Scientist: An aspartate sits in a loop between helices on our target, a putative bacterial transcriptional regulator. The binder facing it is an antibody Fv.

Target: MNHPKGRWRAEMPKRRDTVEQDNDDKPVAAERLIFAKNFRKARIAAKLSQRDVRDKTGFAQSWVSEIETGKMAITIDNMAKLAHCVDVPLWQLLVPS

Starting design: VH: EVQLQQSGPELVKPGASVKMSCKASGYTSEFNTDHWVKQKPGQGLEWIGYILPGFGIIKYNEKFKGKATLTSDKSSSTAYMELSSLTSEDSAVYYCARTWSMQYWGQGTLVTVSA VL: DIVMTQSPATLSVTPGDRVSLSCRASQSVLSYLHWYRQKSHESPRLLIKYASTRLSGIPSRFSGSGSGSDFTLSINSVEPEDVGVYYCQNNFSFTLTFGSGTKLEIK

Computed backbone of the complex, before any changes:
């Protein structure tokens, strides 16, 4: 979907963070999936809703939801912002569990 | 919120060991990082190390390798630090602190090493 | 280890003054820099995380700025309750290190 980014009420990440869902025939980096799962766990451990993340970071709640599914690409800078939000260093969110 | 309750003060002899505890009230998770910090009387703060029990990761300040041993018990939400081969230089208040940015602090455990 | 140098060592002020506490790292810590205050006979308290993010419950007169190797904690209008020792902390390197502290006192 290539709609105007200005339609979002909350801050929307740059287009390069919203790669189309991967072609089913191509692998995605394992680190994307590890991050998605670990961030969700860390957010819940911090007792933050996805809307709390929106309020703290400016990222749209729907974008946070998509990141947590592992189906959306995310830049390392935005991963770092999410990590700061849950008070876990980014490297810990990239450790397989 | 999260509260950290540390074990009481210890008066110990040189050469002995002491093990102190830090019990968290509230939610525990694999992402809870438990830091330990030393403060000698009238002096600043010195980081000892951390334990991340959910991932089996322990990191020590090199200065404290062989002096401090960090462990935890997930079922009781309790972190432990053992100090070995105590000398007068180990007399200090020892704090535990939780999360990565050390947002929550215990009240401190005073260790006095007396000849 | 990254050495954290704080200045001044002691800062004596009058209530209402605007103050700035300096923290310099011996090499870049990016924005992985935290500020704590320790009041007499108390545990340290986190004020600012990641250079500029104020913790919930910390008065708005506190702010943090800087990145890389130079950081500042500002108190816009000092109150008597702000007395204590302020520590910066490197949260970037393999060994986490604290500065030696700045003691803030009221004249």
């Amino acid at each position: 979907m290539n709609h105007p980014k200005g339609r979002w009420r909350a801050e929307m990440p740059k287009r390069r963070d919203t790669v189309e869902q991967d072609n089913d025939d191509k692998p995605v980096a394992a680190e994307r999936l590890i991050f998605a799962k670990n961030f969700r766990k860390a957010r819940i451990a911090a007792k933050l809703s996805q809307r709390d993340v929106r309020d703290k970071t400016g990222f749209a709640q729907s974008w946070v939801s998509e990141i947590e599914t592992g189906k959306m690409a995310i830049t390392i800078d935005n991963m770092a912002k999410l990590a700061h939000c849950v008070d876990v260093p980014l490297w810990q969110l990239l450790v397989p569990s | 919120e999260v509260q950290l309750q540390q074990s009481g003060p210890e008066l110990v002899k040189p050469g002995a060991s002491v093990k102190m505890s830090c019990k968290a009230s509230g939610y525990t998770s694999e992402f809870n990082t438990d830091h330990w910090v030393k403060q000698k009387p009238g002096q600043g703060l010195e980081w000892i190390g951390y334990i991340l029990p959910g991932f089996g990761i322990i990191k020590y300040n090199e200065k404290f390798k062989g002096k401090a041993t960090l462990t935890s018990d997930k079922s009781s939400s309790t972190a432990y630090m053992e100090l070995s081969s105590l000398t007068s230089e180990d007399s200090a208040v020892y704090y535990c602190a939780r999360t990565w940015s050390m947002q929550y602090w215990g009240q401190g455990t005073l260790v006095t090493v007396s000849a | 280890d990254i050495v954290m140098t704080q200045s001044p060592a002691t800062l004596s002020v009058t209530p209402g003054d605007r103050v700035s506490l300096s923290c310099r790292a011996s090499q870049s810590v990016l924005s992985y820099l935290h500020w704590y205050r320790q009041k007499s006979h108390e545990s340290p308290r986190l004020l600012i995380k990641y250079a500029s993010t104020r913790l919930s419950g910390i008065p708005s007169r506190f702010s943090g700025s800087g990145s890389g190797s130079d950081f500042t904690l500002s108190i816009n209008s000092v109150e008597p309750e702000d007395v204590g020792v302020y520590y910066c902390q490197n949260n970037f390197s393999f060994t986490l290190t604290f500065g030696s502290g700045t003691k803030l006192e009221i004249k």

Colleague: That is the target's Asp87. Binder residues carry a VH or VL label, and numbering runs sequentially along each chain. Every structure and change in binding here is predicted, not measured.

Scientist: Would you expect VH E30D/L52Y/I57V to loosen the binder's hold?

Colleague: Yes, the predicted hold loosens. Originally, VH Glu30 forms a salt bridge with target Lys41, while VH Leu52 and Ile57 rest against target Gln92 and Trp91, respectively. Shorter side chains at 30 and 57 may not reach, but the mutant cannot be placed reliably, and no mutation can be singled out.

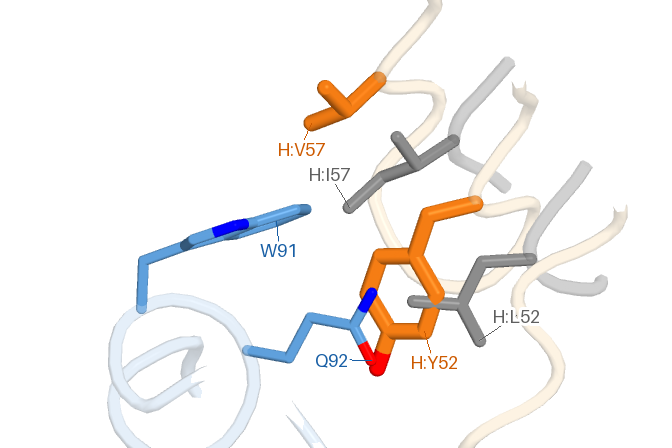
VH L52Y/I57V beside target Trp91 and Gln92, with old side chains gray, new ones orange and target residues blue. Only one of the repeated predictions is pictured each time, with dashes for its possible hydrogen bonds; only those that persist from model to model count as bonds in the text.

Scientist: Does binding rise after VH S101P?

Colleague: No, it is predicted to fall. VH Ser101, in CDR-H3, hydrogen-bonds to target Asp87 through both backbone and side chain. The mutant's pose is uncertain, but proline has neither an amide hydrogen nor a hydroxyl to offer a carboxylate, which probably explains the loss.

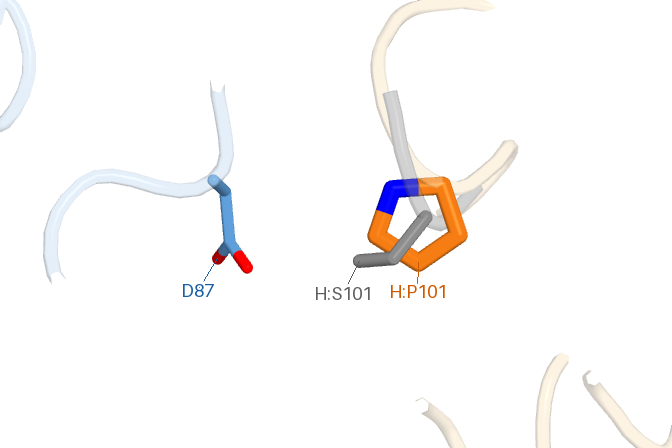
VH S101P beside target Asp87.

Scientist: Can you tell me whether VH F31L/L52V with VL Y50G damages the interface?

Colleague: Yes, predicted binding suffers. VH Phe31 nestles among target Asn38, Lys41, Ala42, Val88 and Leu93. VH Leu52 meets target Gln92, and VL Tyr50 lies against target His84. All three side chains shrink, plausibly leaving gaps, though no dependable pose emerges to confirm that.

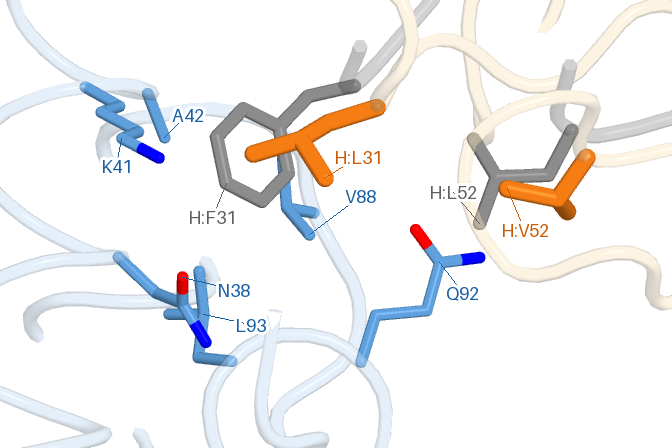
VH F31L/L52V with target Asn38, Lys41, Ala42, Val88, Gln92 and Leu93.

Scientist: What does VH Y27S do to affinity?

Colleague: Nothing meaningful; computed affinity holds steady. VH Tyr27, in CDR-H1, leans on target Ala45 and Lys47, which serine only grazes. That packing apparently contributes little. The mutation is not kept.

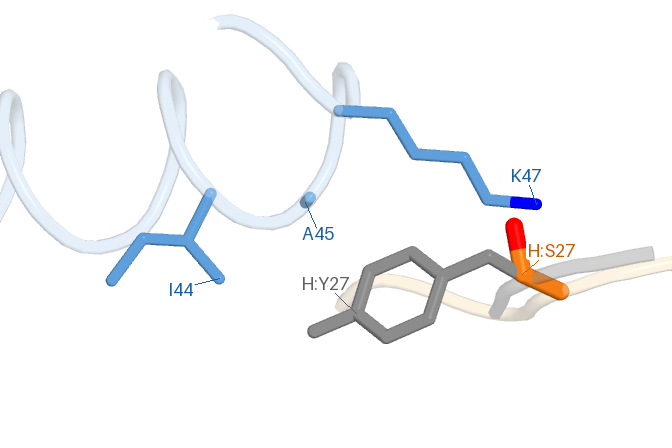
VH Y27S near target Ile44, Ala45 and Lys47.

Scientist: Could you help me understand how VH S29Y/L52I with VL Y50Q affects recognition?

Colleague: Predicted recognition suffers. Beforehand, VH Ser29 brushes target Ala45, VH Leu52 meets target Gln92, and VL Tyr50 covers target His84. Crowding at 29 or losing the ring at 50 could matter, but without a trustworthy pose the cause stays open. The starting design remains the best design so far.

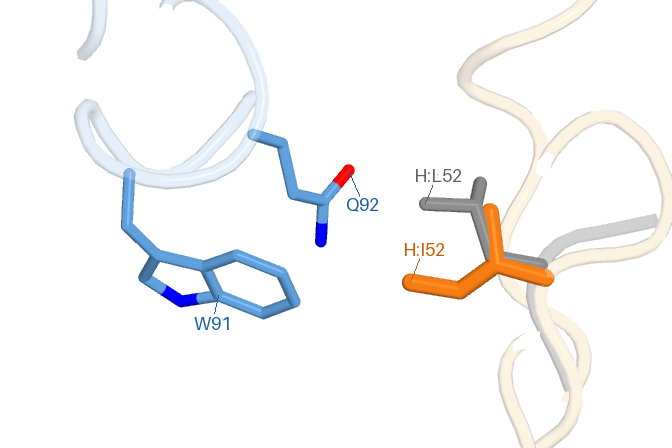
VH L52I beside target Trp91 and Gln92.

Scientist: Would you expect VH F31I to loosen the hold?

Colleague: Yes, the modelled hold loosens. This isolates VH Phe31, whose ring spans the target patch around Ala42, Val88 and Leu93. The mutant's contacts are uncertain, but isoleucine is also hydrophobic, so the ring's size and flat shape probably matter.

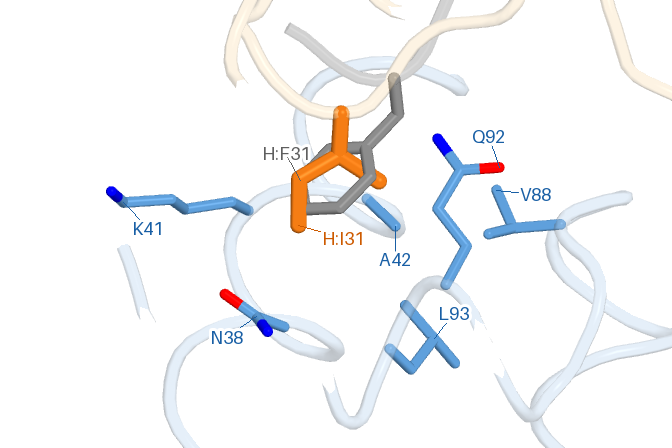
VH F31I among target Asn38, Lys41, Ala42, Val88, Gln92 and Leu93.

Scientist: Does binding rise after VL K49N?

Colleague: Yes, predicted binding rises, and the mutation is kept. This framework lysine skims target His84, Cys85 and Asp87; asparagine skims only Asp87. VH Tyr27 also loses its packing against target Lys47. These contacts do not explain the gain.

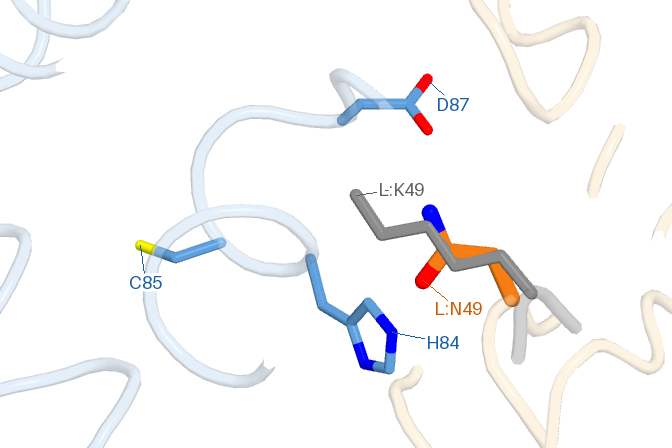
VL K49N near target His84, Cys85 and Asp87.

Scientist: Can you tell me whether VH M102L damages the interface?

Colleague: No, it is predicted to benefit binding, and it carries forward. The CDR-H3 methionine has no stable target contact, while leucine just reaches target Asp87. Elsewhere, VH Phe55 gains packing against target Trp91 and Gln92, and VL Phe94 against Trp91, while VH Leu52 leaves Gln92. Leucine may act indirectly, by shifting how the loops sit.

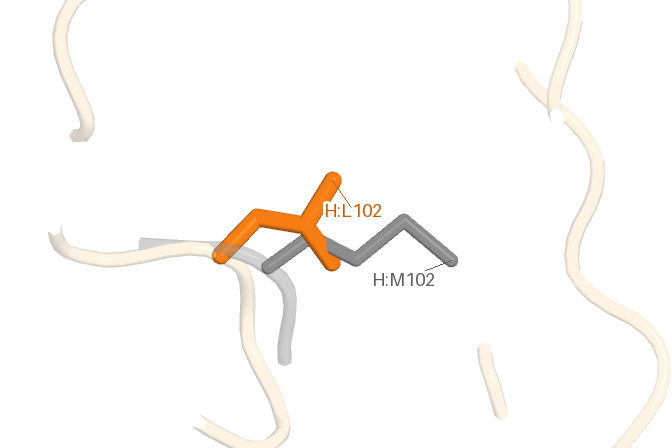
VH M102L, with no target residue close enough to draw.

Scientist: What does VH F55S with VL Y32S/S52T do to affinity?

Colleague: It raises predicted affinity, so all three stay. VH Phe55 gives up packing against target Trp91, Gln92 and Val95, and VL Tyr32 gives up packing and a hydrogen bond with target His84. Neither new serine engages the target, nor does VL position 52 before or after. Both rings seem dispensable, but the contacts leave the improvement unexplained.

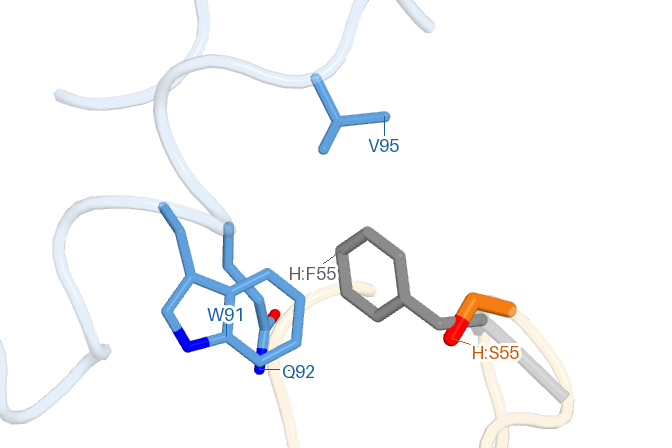
VH F55S beside target Trp91, Gln92 and Val95.

Scientist: I wonder how VL L30S affects recognition.

Colleague: Predicted recognition improves, making this the best design so far. Neither residue at this CDR-L1 position makes lasting contact with the target. Serine may suit the loop better, but the interface offers no explanation.

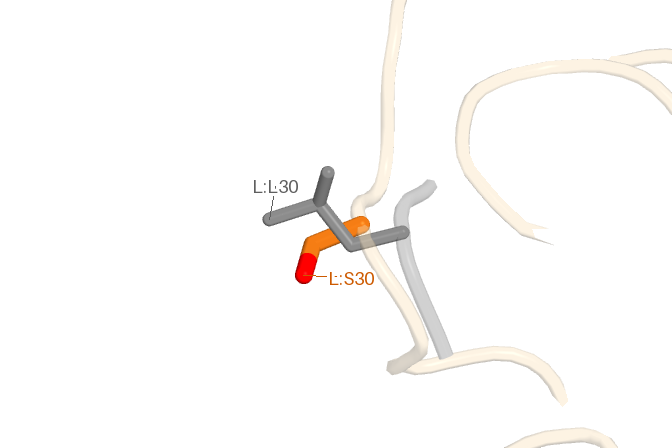
VL L30S, with no target residue near enough to show.

Scientist: Would you expect VH F31N/Y50G with VL Y50S to loosen the hold?

Colleague: Yes, the predicted hold loosens greatly. By now VH Phe31 also packs against target Gln92, with a backbone hydrogen bond to it, and VL Tyr50 bonds to target Asp87 while covering His84. VH Tyr50 has no steady partner. The mutant finds no convincing pose; replacing two engaged rings with small polar groups is a plausible cause.

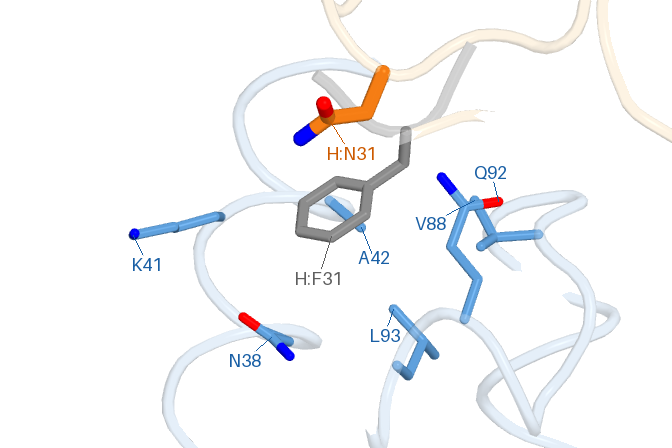
VH F31N laid onto the earlier design's pose, among target Asn38, Lys41, Ala42, Val88, Gln92 and Leu93.

Scientist: Does binding rise after VH Y27R/Y50L with VL Y50Q?

Colleague: No, computed binding falls sharply. VL Gln50 still meets target His84 but lacks tyrosine's hydrogen bond to Asp87. VH Arg27 rests on target Ala46, where tyrosine grazed Ala45, and VH position 50 stays unengaged. Losing the VL ring may matter, though the VH mutations could contribute too.

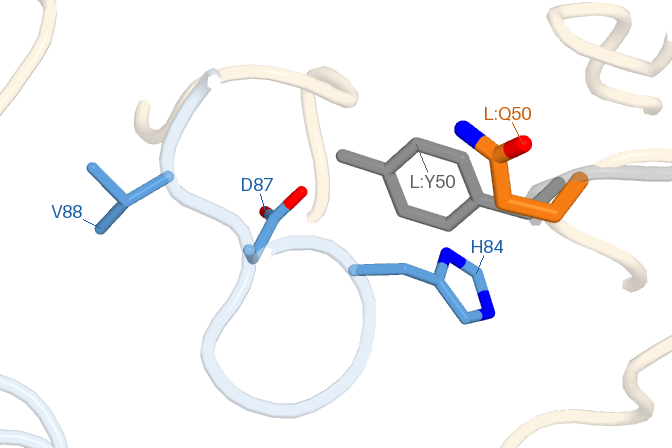
VL Y50Q beside target His84, Asp87 and Val88.

Scientist: Can you tell me whether VH T28I/T99I/S101V damages the interface?

Colleague: Yes, binding is expected to suffer. VH Thr99 and Ser101 both lose side-chain hydrogen bonds to target Asp87. VH Ile99 hardly reaches it, VH Val101 keeps only the backbone bond, and VL Tyr50 loses its bond too. VH position 28 brushes target Ala45 either way. The likely cost is a carboxylate deprived of polar partners.

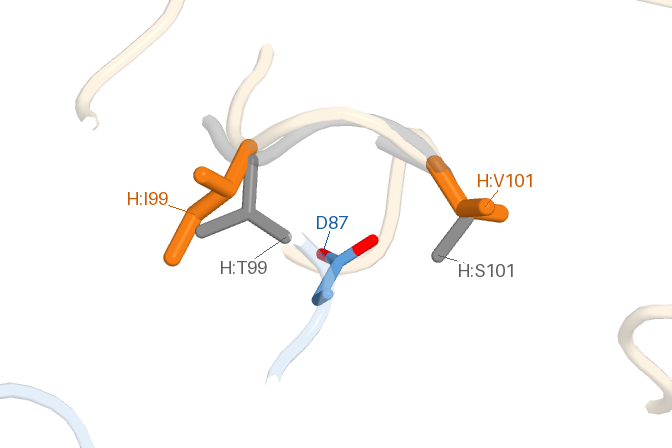
VH T99I/S101V around target Asp87.

Scientist: What does VH T33S with VL F94H/L96F do to affinity?

Colleague: It raises modelled affinity, and all three are kept. VH Ser33 drops threonine's faint contact with target Gln92. In CDR-L3, VL Phe94 packs against target Trp91, whereas histidine only skims Pro89 and Trp91. VL position 96 has no steady target contact either way. Nothing here shows which mutation helps, or why.

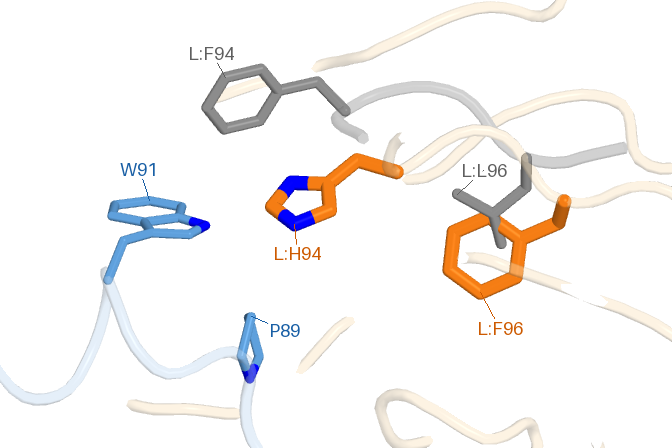
VL F94H/L96F near target Pro89 and Trp91.

Scientist: Help me understand the effect of VL Y50W on recognition.

Colleague: Predicted recognition looks essentially the same, so tyrosine stays. Tryptophan preserves the packing against target His84 and trades the hydrogen bond to Asp87 for one to the His84 backbone. VH Trp100 also gains contact with target Val88. Another aromatic hydrogen-bond donor apparently serves about as well.

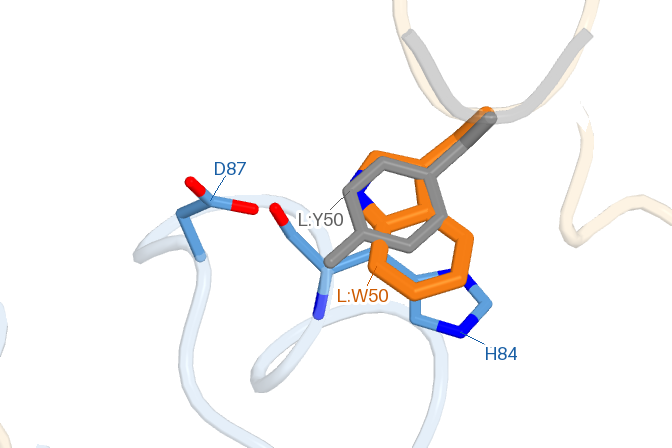
VL Y50W beside target His84 and Asp87.

Scientist: Would you expect VL S30L/S31D/H94F to loosen the hold?

Colleague: Yes, the computed hold loosens greatly. VL Phe94 regains packing against target Trp91, VL position 30 stays unengaged, and VL Asp31 grazes target His84 as serine did. Those contacts do not account for the drop. Undoing the favorable VL L30S may contribute, as might the added negative charge or the loss of VL His94.

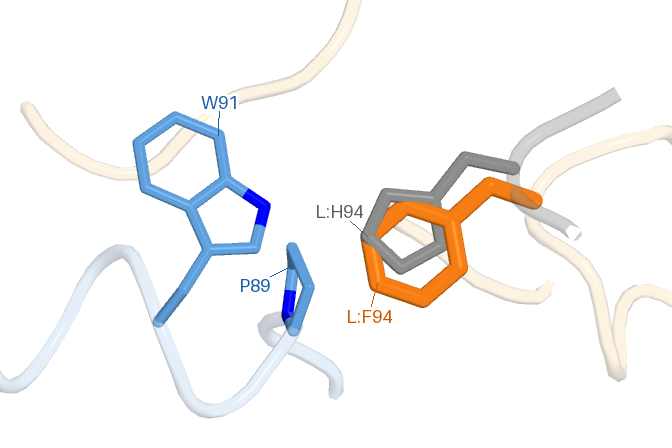
VL H94F near target Pro89 and Trp91.

Scientist: Does binding rise after VH F31A?

Colleague: No, predicted binding falls steeply. Alanine still touches target Val88 and Gln92, with a backbone hydrogen bond to the latter, but loses Asn38, Lys41, Ala42 and Leu93. New packing of VH Trp100 against target Val88 and VL His94 against target Trp91 does not compensate. A methyl group presumably leaves much of the ring's space empty.

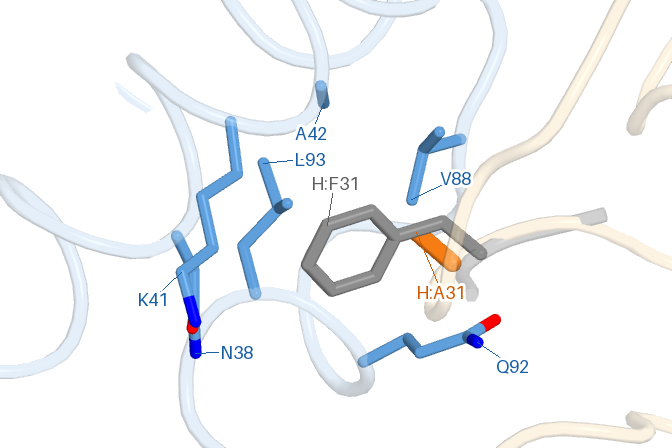
VH F31A among target Asn38, Lys41, Ala42, Val88, Gln92 and Leu93.

Scientist: Which design comes out best overall?

Colleague: The one carrying VH T33S/F55S/M102L and VL L30S/Y32S/K49N/S52T/F94H/L96F. It is predicted to bind far better than the start, with a confidently modelled interface.

Final design: VH: EVQLQQSGPELVKPGASVKMSCKASGYTSEFNSDHWVKQKPGQGLEWIGYILPGSGIIKYNEKFKGKATLTSDKSSSTAYMELSSLTSEDSAVYYCARTWSLQYWGQGTLVTVSA VL: DIVMTQSPATLSVTPGDRVSLSCRASQSVSSSLHWYRQKSHESPRLLINYATTRLSGIPSRFSGSGSGSDFTLSINSVEPEDVGVYYCQNNFSHTFTFGSGTKLEIK

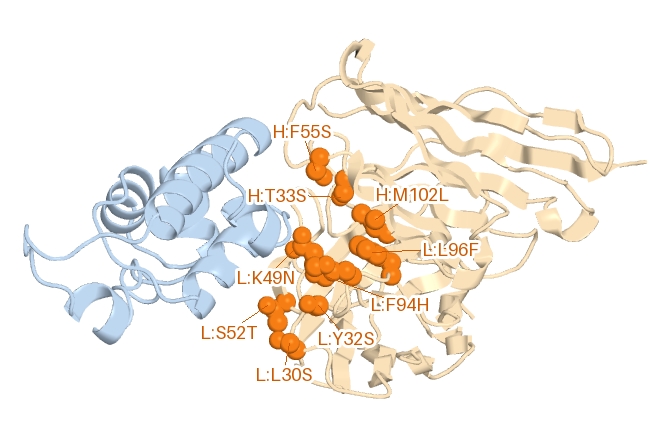
The final complex, with the target pale blue, the binder pale orange and side chains that differ from the start as orange spheres.

Scientist: So what does this target want from a binder?

Colleague: The predictions favor phenylalanine at VH 31, filling the patch formed by target Asn38, Lys41, Ala42, Val88, Gln92 and Leu93. They favor hydrogen-bond donors around target Asp87: the hydroxyls of VH Thr99 and Ser101, plus the backbone of VH Trp100 and Ser101. At VL 50, they favor tyrosine or tryptophan against target His84. The final model also pairs VH Glu30 with target Lys41 and sets VH Leu52 and Ile57 against target Trp91, though no mutant isolates their value.

Extra contact is not automatically better, since the predicted gains come from mutations around this core, some of which remove contacts. What the predictions argue against is a smaller, non-aromatic residue at VH 31, proline at VH 101 and, judging from combined mutations, losing the ring at VL 50 or the hydroxyls facing target Asp87.